# Shaping a minibinder for bacterial adenylate kinase

This site on bacterial adenylate kinase mixes aromatic and aliphatic side chains with lysines, mostly along helices. A binder has to cover the greasy surface while leaving nearby charged and polar groups with either water or a partner.

Target sequence: MKNIKRIAVIGNAGSGKSTLTRQLHNILKLPVYHLDKYYWKPGWVPVDPLEYSQLHDMLCERDEWIMDGMNLRLLLTRIDAADMIIFLDIPRYKCLWRVIKRTLMNYGKERLDSPAGCPEGFSFAFLKFLKWVWKFKKYYKPRIYNYLKIEQDFQDKMREQNDFQPKEFYVLRSQKEIDEFLKTLKS

Starting minibinder, 67 residues: MSKDYAKKFNSLSPEKKEKVFDKLAPKMFDYLIELFEKDDYSDEESLEYLYKFEEVFQQAIDEVKNE

Here is the predicted structure of the unmutated complex.
């Protein structure tokens, strides 16, 4: 009898991770952790890496969660702990434009979903972030697919074990696929 | 730096804001991709693209306000 309690939502910036996470929360009533909110101090200063890693691992030990975020070094911990893994593999042109448009709509303002003291604007840091969004396809996507394959192969190998707990894997490449996925959860 | 243009943009209707984005996209998207396909780029190159991005955004706002 399947009971989904731990969901990892991963994808590029601008892919819609936070929106999907909120929708999953509304459907499944699982607690939400937006990992970027734990990573940044005011002024876009990252927290200490060890402190962040310890917090991340502590959250993964909780019984119920939906985590959205991209930290590749810590991703294997989330994949291992999750009952369901959702990768939003949205085309990089769409991701890039969504990030740019979001920033322009908030020009000179702080966003409600941004860390305190971190206003939106054009800066060297913003260009570096946009480059990260564009290069996600080259540097991050293949690693994500590799981690998913490793976990799927482990699932196949362990399928016949007495206490086997199957995981669900979804790669969603468009808003249409996201909408169709959400419909399957509502029934 | 351009607080005047932030105010001009924020005063636009949602429909006019979308027109600004429609004018901006073709002018800037190719420039950003060209820069990002470089493995390295200097601070001077980055600054040139930031100035151009700001200029194109300001021009798009002015064009939409004058329609």

Every complex described here is modelled, and every binding outcome is a prediction, not a measurement. Each mutant is compared with the baseline, the best design so far, and its replacements carry forward only if it improves on that baseline. All replacements are in the binder.

## 1. K38L

Is K38L better, worse or a tie? A predicted tie. Lysine and leucine at this loop position both only graze target K131, so the added hydrophobicity probably has little to act on.

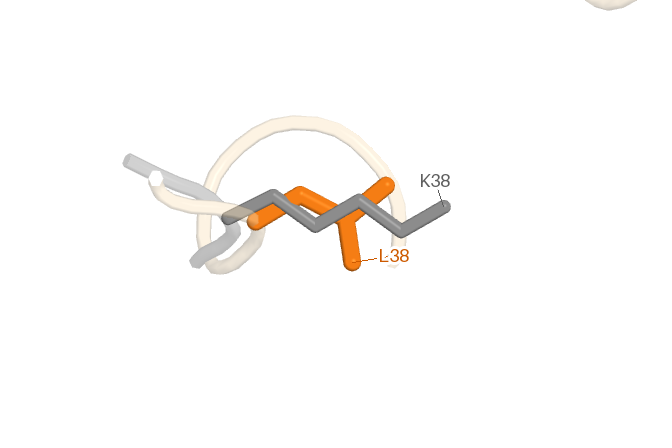
K38L, with the old binder laid onto the new pose, the old side chain gray and the new orange; target residues, blue in close-ups, are too distant to be drawn here. The close-ups each come from a single predicted structure, whose polar contacts are dashed; the text follows the consensus of the predictions, so the two can differ.

## 2. F21H

How would you characterise the effect of F21H? Predicted binding is severely impaired. F21, on binder helix 2, nestles against target W97, K101, L104 and M105. The mutant cannot be placed reliably, so its contacts are unknown, but a smaller, more polar ring probably suits this greasy patch poorly.

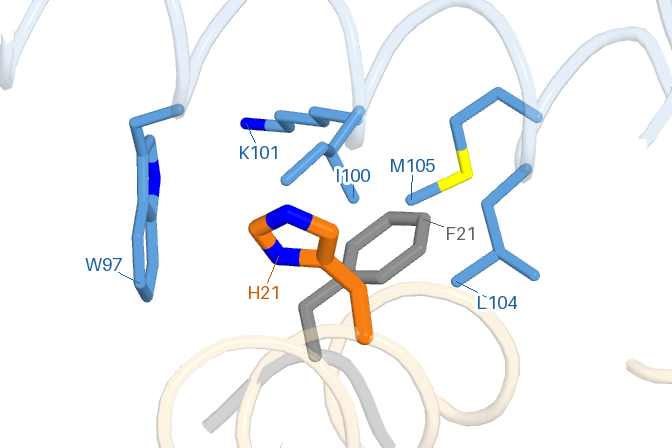
F21H, with target W97, I100, K101, L104 and M105.

## 3. F29L

What verdict would you give F29L? Favourable: predicted binding goes up, and this becomes the baseline. On helix 2, leucine keeps phenylalanine's contacts with target L96 and W97 but gives up Y93. Binder L24 now reaches target W97, while binder E37 loses its salt bridge to target K135. The smaller side chain may let the helix settle more comfortably.

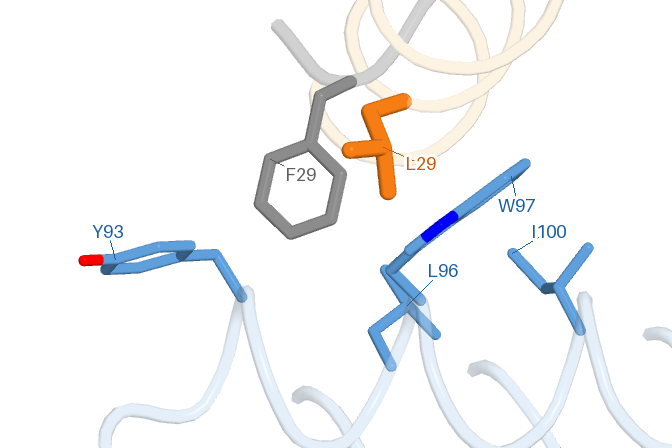
F29L, with target Y93, L96, W97 and I100.

## 4. F21I/A25K/L29I/F53I

Would F21I/A25K/L29I/F53I hold the target more firmly? No, far less firmly, by prediction. In the baseline, the three helix 2 positions all touch target W97, and F53 on helix 3 meets target F122. No dependable pose emerges for the mutant. Losing the F21 ring is a plausible cause, given F21H, but any of the replacements could contribute.

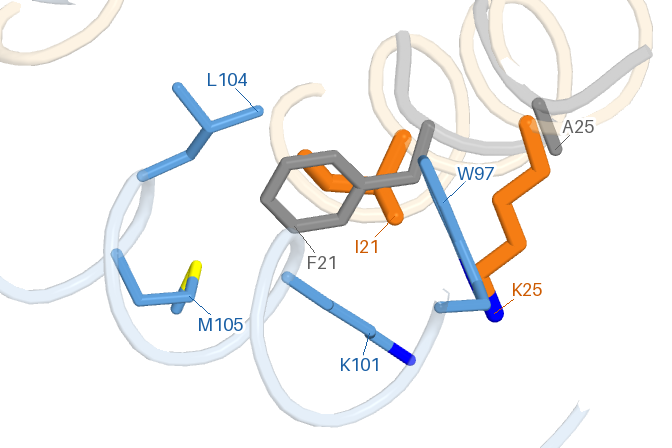
F21I and A25K, laid onto the earlier design's pose, with target W97, K101, L104 and M105.

## 5. F36Y/E37D/Y41N/E54D

Would F36Y/E37D/Y41N/E54D make binding worse or better? Worse, in the model. Near the end of helix 2, Y36 adds hydrogen bonds to the backbone of target L127 and K131, and loop residue N41 trades packing against K131 for a hydrogen bond. However, the shorter D37 loses a salt bridge to target R92 and a hydrogen bond to W134, and D54 loses a faint contact with target F122. The new hydrogen bonds may not repay these losses and the cost of shedding water.

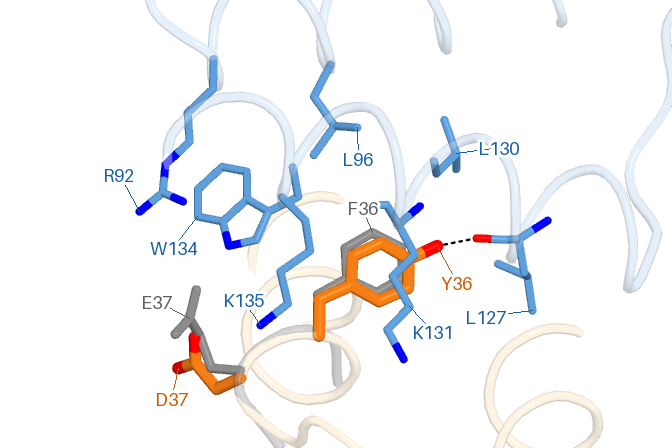
F36Y and E37D, with target residues including R92, L127, K131 and W134.

## 6. A25Q

Does A25Q rate as better, worse or a tie? Better, by prediction, and it joins the baseline. Alanine on helix 2 merely rests against target W97, whereas glutamine keeps that contact and adds a hydrogen bond. Tryptophan carries an NH on its otherwise nonpolar ring, and satisfying it probably explains the gain.

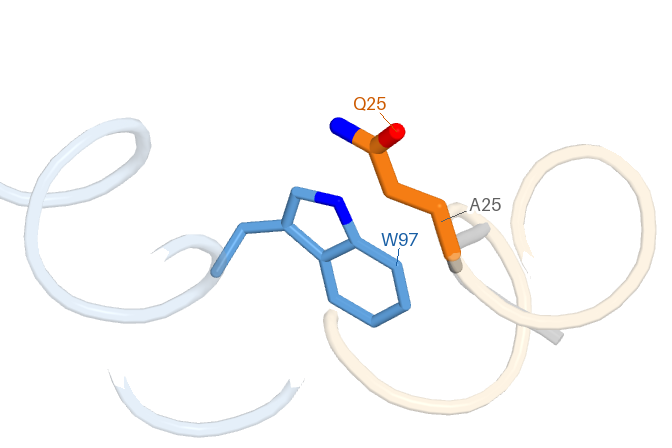
A25Q, with target W97.

## 7. N10W/L24A/Q25N/D43W

What does N10W/L24A/Q25N/D43W do to binding? It sharply impairs predicted binding. On helix 1, W10 exchanges a hydrogen bond to the target Y107 backbone for contact with M105, N106, G108 and K109. On helix 3, W43 leans on target F124, which aspartate only brushed. Meanwhile, A24 loses touch with target W97, and N25 touches it without a hydrogen bond. Extra bulk elsewhere apparently fails to make up for this.

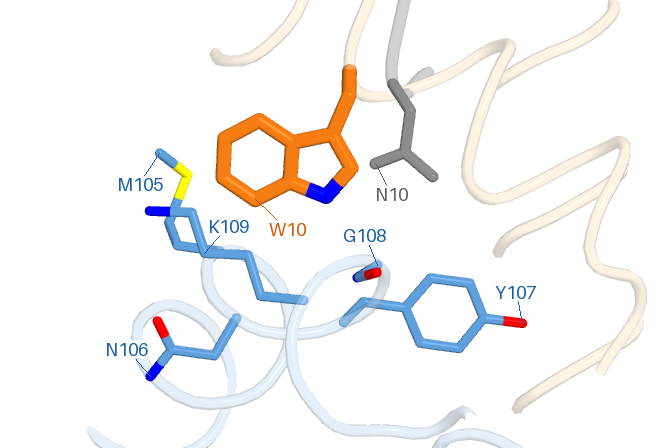
N10W, with target M105, N106, Y107, G108 and K109.

## 8. A6E/L24Y/Q25N/Y41R

What is the verdict on A6E/L24Y/Q25N/Y41R? Unfavourable: predicted binding falls steeply. E6 touches target Y107 as alanine did, but Y24 and R41 lose their positions' contacts with target W97 and K131, respectively, and N25 again lacks the hydrogen bond. The parallel with the previous mutant points to positions 24 and 25 without isolating either.

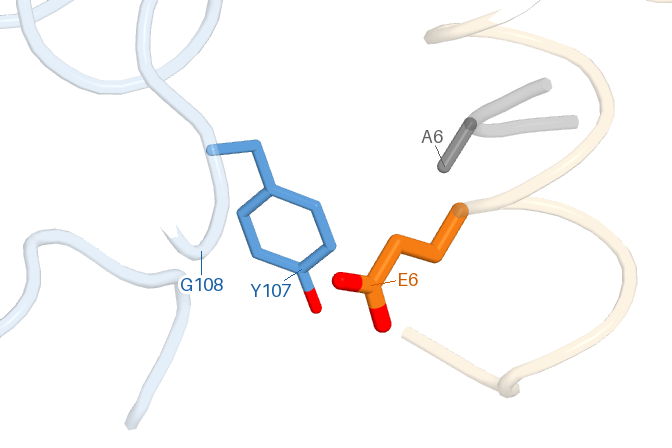
A6E, with target Y107 and G108.

## 9. D40E

With D40E, would the binder grip more firmly? No, it is expected to grip about as firmly as before. Neither acid makes lasting contact with the target from this loop position, and the charge is preserved.

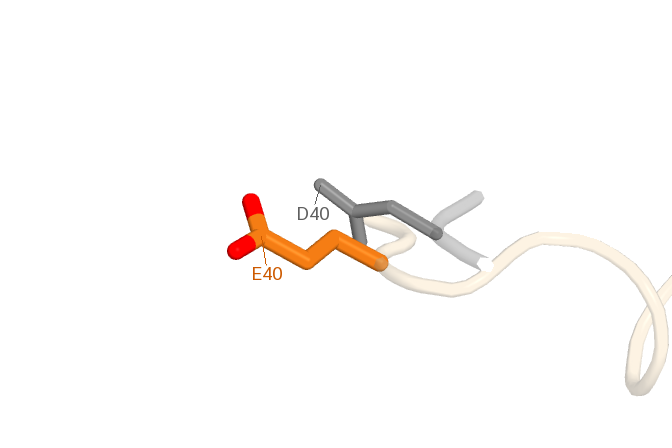
D40E, with no target residue near enough to draw.

## 10. F9I/E18L/L35H/F36L

Would F9I/E18L/L35H/F36L leave the binder worse or better? Much worse, as predicted binding goes. L18 still touches target K101 but cannot form glutamate's salt bridge. Position 9 moves from target M105 to L104 and Y107, H35 loses a slight contact with target L127, and L36 keeps packing but loses the backbone hydrogen bond to target K135. Binder F21 also parts from target L104 and M105, suggesting that the damage spreads beyond the replaced residues.

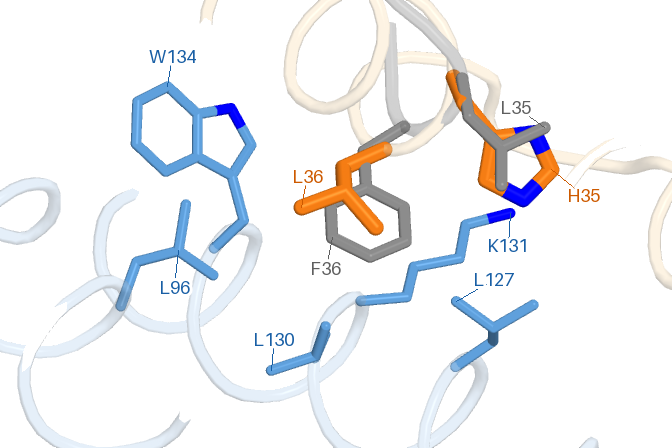
F36L and L35H, with target L96, L127, L130, K131 and W134.

## 11. K16Q

Which tag fits K16Q: better, worse or tie? A computed tie. Although it lies on helix 2, this position does not engage the target as either lysine or glutamine, so its charge seems dispensable.

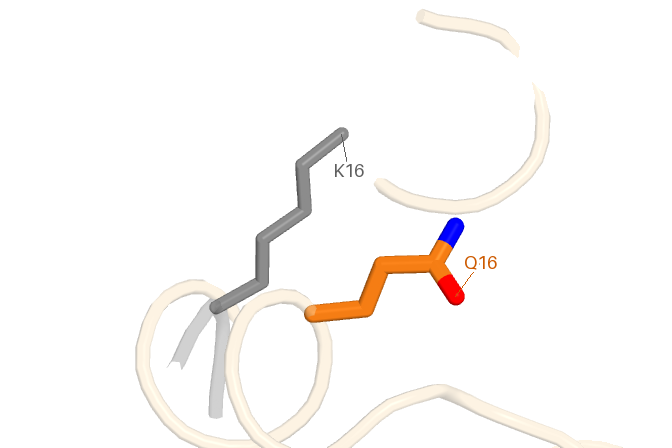
K16Q, with no target residue within drawing range.

## 12. E48Y

How would you describe binding after E48Y? Essentially unchanged, in the prediction. Neither side chain at this helix 3 position has a steady partner on the target, so the new ring presumably covers nothing useful.

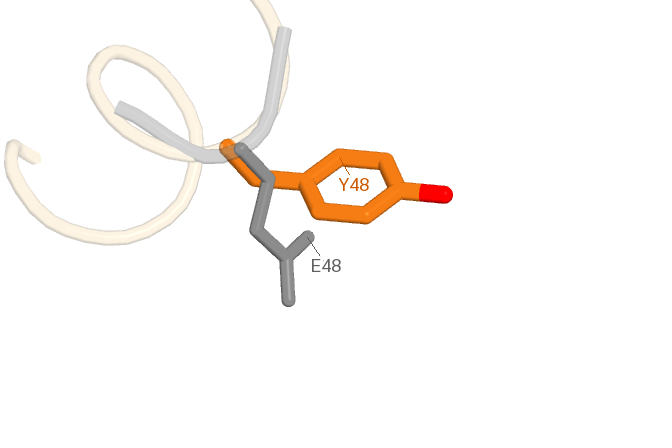
E48Y, with no target residue close enough to appear.

## 13. Y41V

What verdict does Y41V earn? Neutral: predicted binding is flat. The loop tyrosine lies against target K131, and valine gives up that contact, while binder F36 gains one with target L96. The tyrosine contact appears either minor or easily compensated.

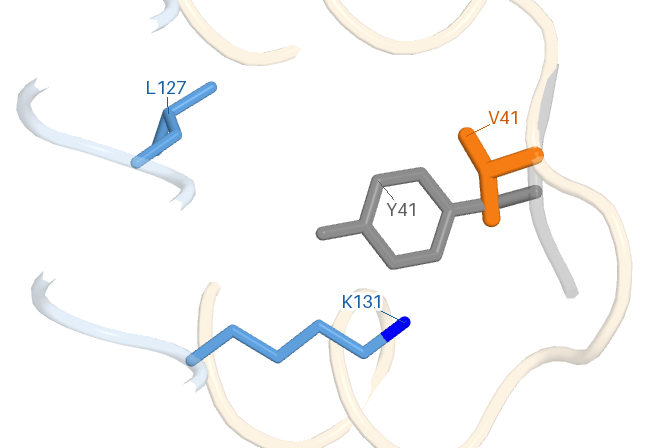
Y41V, with target L127 and K131.

## 14. M1V/F36E/Y41Q/D43L

Would M1V/F36E/Y41Q/D43L tighten the binder's hold? No, the modelled hold is weaker. Position 36 leaves target L130, K131 and W134 to form salt bridges with R92 and K137. V1 adds contact with target P119, Q41 loses K131, and L43 meets W134. The whole binder shifts, costing binder F21 its contact with target W97 and Q25 its hydrogen bond. The salt bridges seem insufficient to offset that rearrangement.

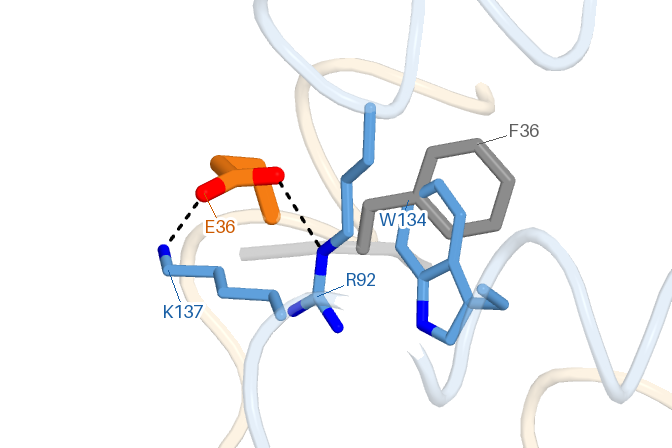
F36E, with the old binder laid onto the new pose, beside target R92, W134 and K137.

## 15. A6R/L29N/L32V/E37D

Would binding be worse or better with A6R/L29N/L32V/E37D? Worse, by prediction. The binder repositions, with R6 meeting target E120 instead of Y107 and D37 gaining a salt bridge to target R92. Polar N29 loses target L96 and W97, and the smaller V32 touches L96 instead of I100 and L130. Thinner hydrophobic packing along helix 2 is a plausible cause.

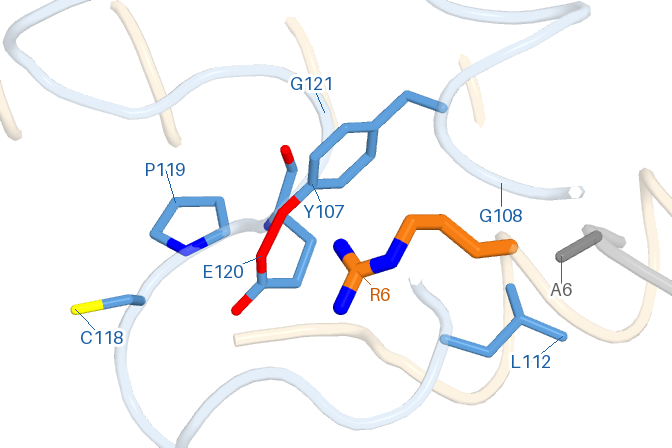
A6R, with target residues including Y107, P119 and E120.

## 16. S2N/I33D/E37K/S46G

How would you characterise the outcome of S2N/I33D/E37K/S46G? Predicted binding improves, and all four replacements enter the baseline. On helix 2, D33 retains isoleucine's contact with target W134 and adds a hydrogen bond to Y93. K37 gives up the hydrogen bond to target W134, G46 only skims target F124 where serine rested against it, and position 2 stays out of contact. Pairing a carboxylate with the tyrosine hydroxyl may help, but no replacement is tested alone.

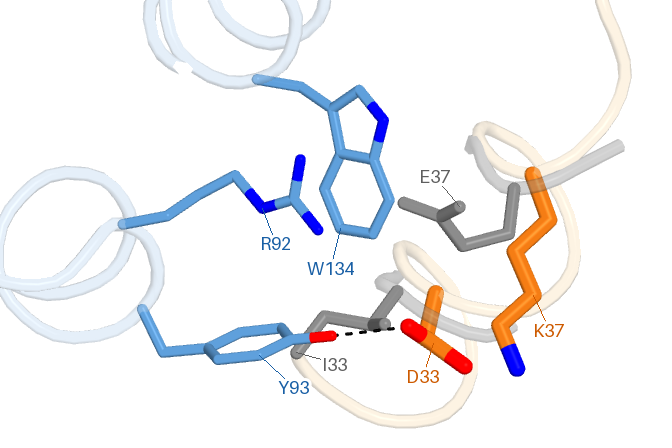
I33D and E37K, with target R92, Y93 and W134.

## What the target wants

The best design carries S2N/A25Q/F29L/I33D/E37K/S46G. Its interface is confidently modelled, and it is predicted to bind far better than the start.

Final sequence: MNKDYAKKFNSLSPEKKEKVFDKLQPKMLDYLDELFKKDDYSDEEGLEYLYKFEEVFQQAIDEVKNE

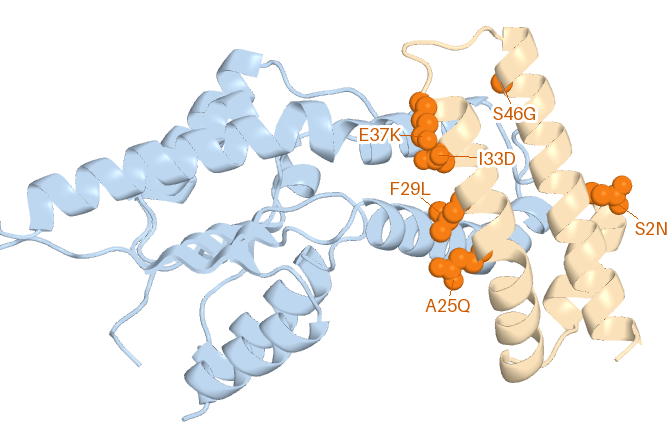
The final complex, with the target pale blue, the binder pale orange and side chains that differ from the start as orange spheres.

The predictions favour a hydrophobic face built on binder helices 2 and 3. Binder F21 covers target W97, L104 and M105, binder L32 and F36 cover the region around target L130, and binder L47, L50, F53 and F57 spread over target F122 and F124. At binder position 29, leucine is preferred to phenylalanine.

They also favour polar groups that complement this packing. The clearest case is binder Q25, which hydrogen bonds to target W97 beside binder L24. Binder E18 with target K101, and binder D33 with target Y93, fit the same picture on less direct evidence.

The models argue against histidine at position 21 and, less specifically, against combinations that strip contacts from target W97 or replace binder F36, even when new hydrogen bonds or salt bridges appear. The single replacements tried at binder positions 16, 38, 40, 41 and 48 make little predicted difference.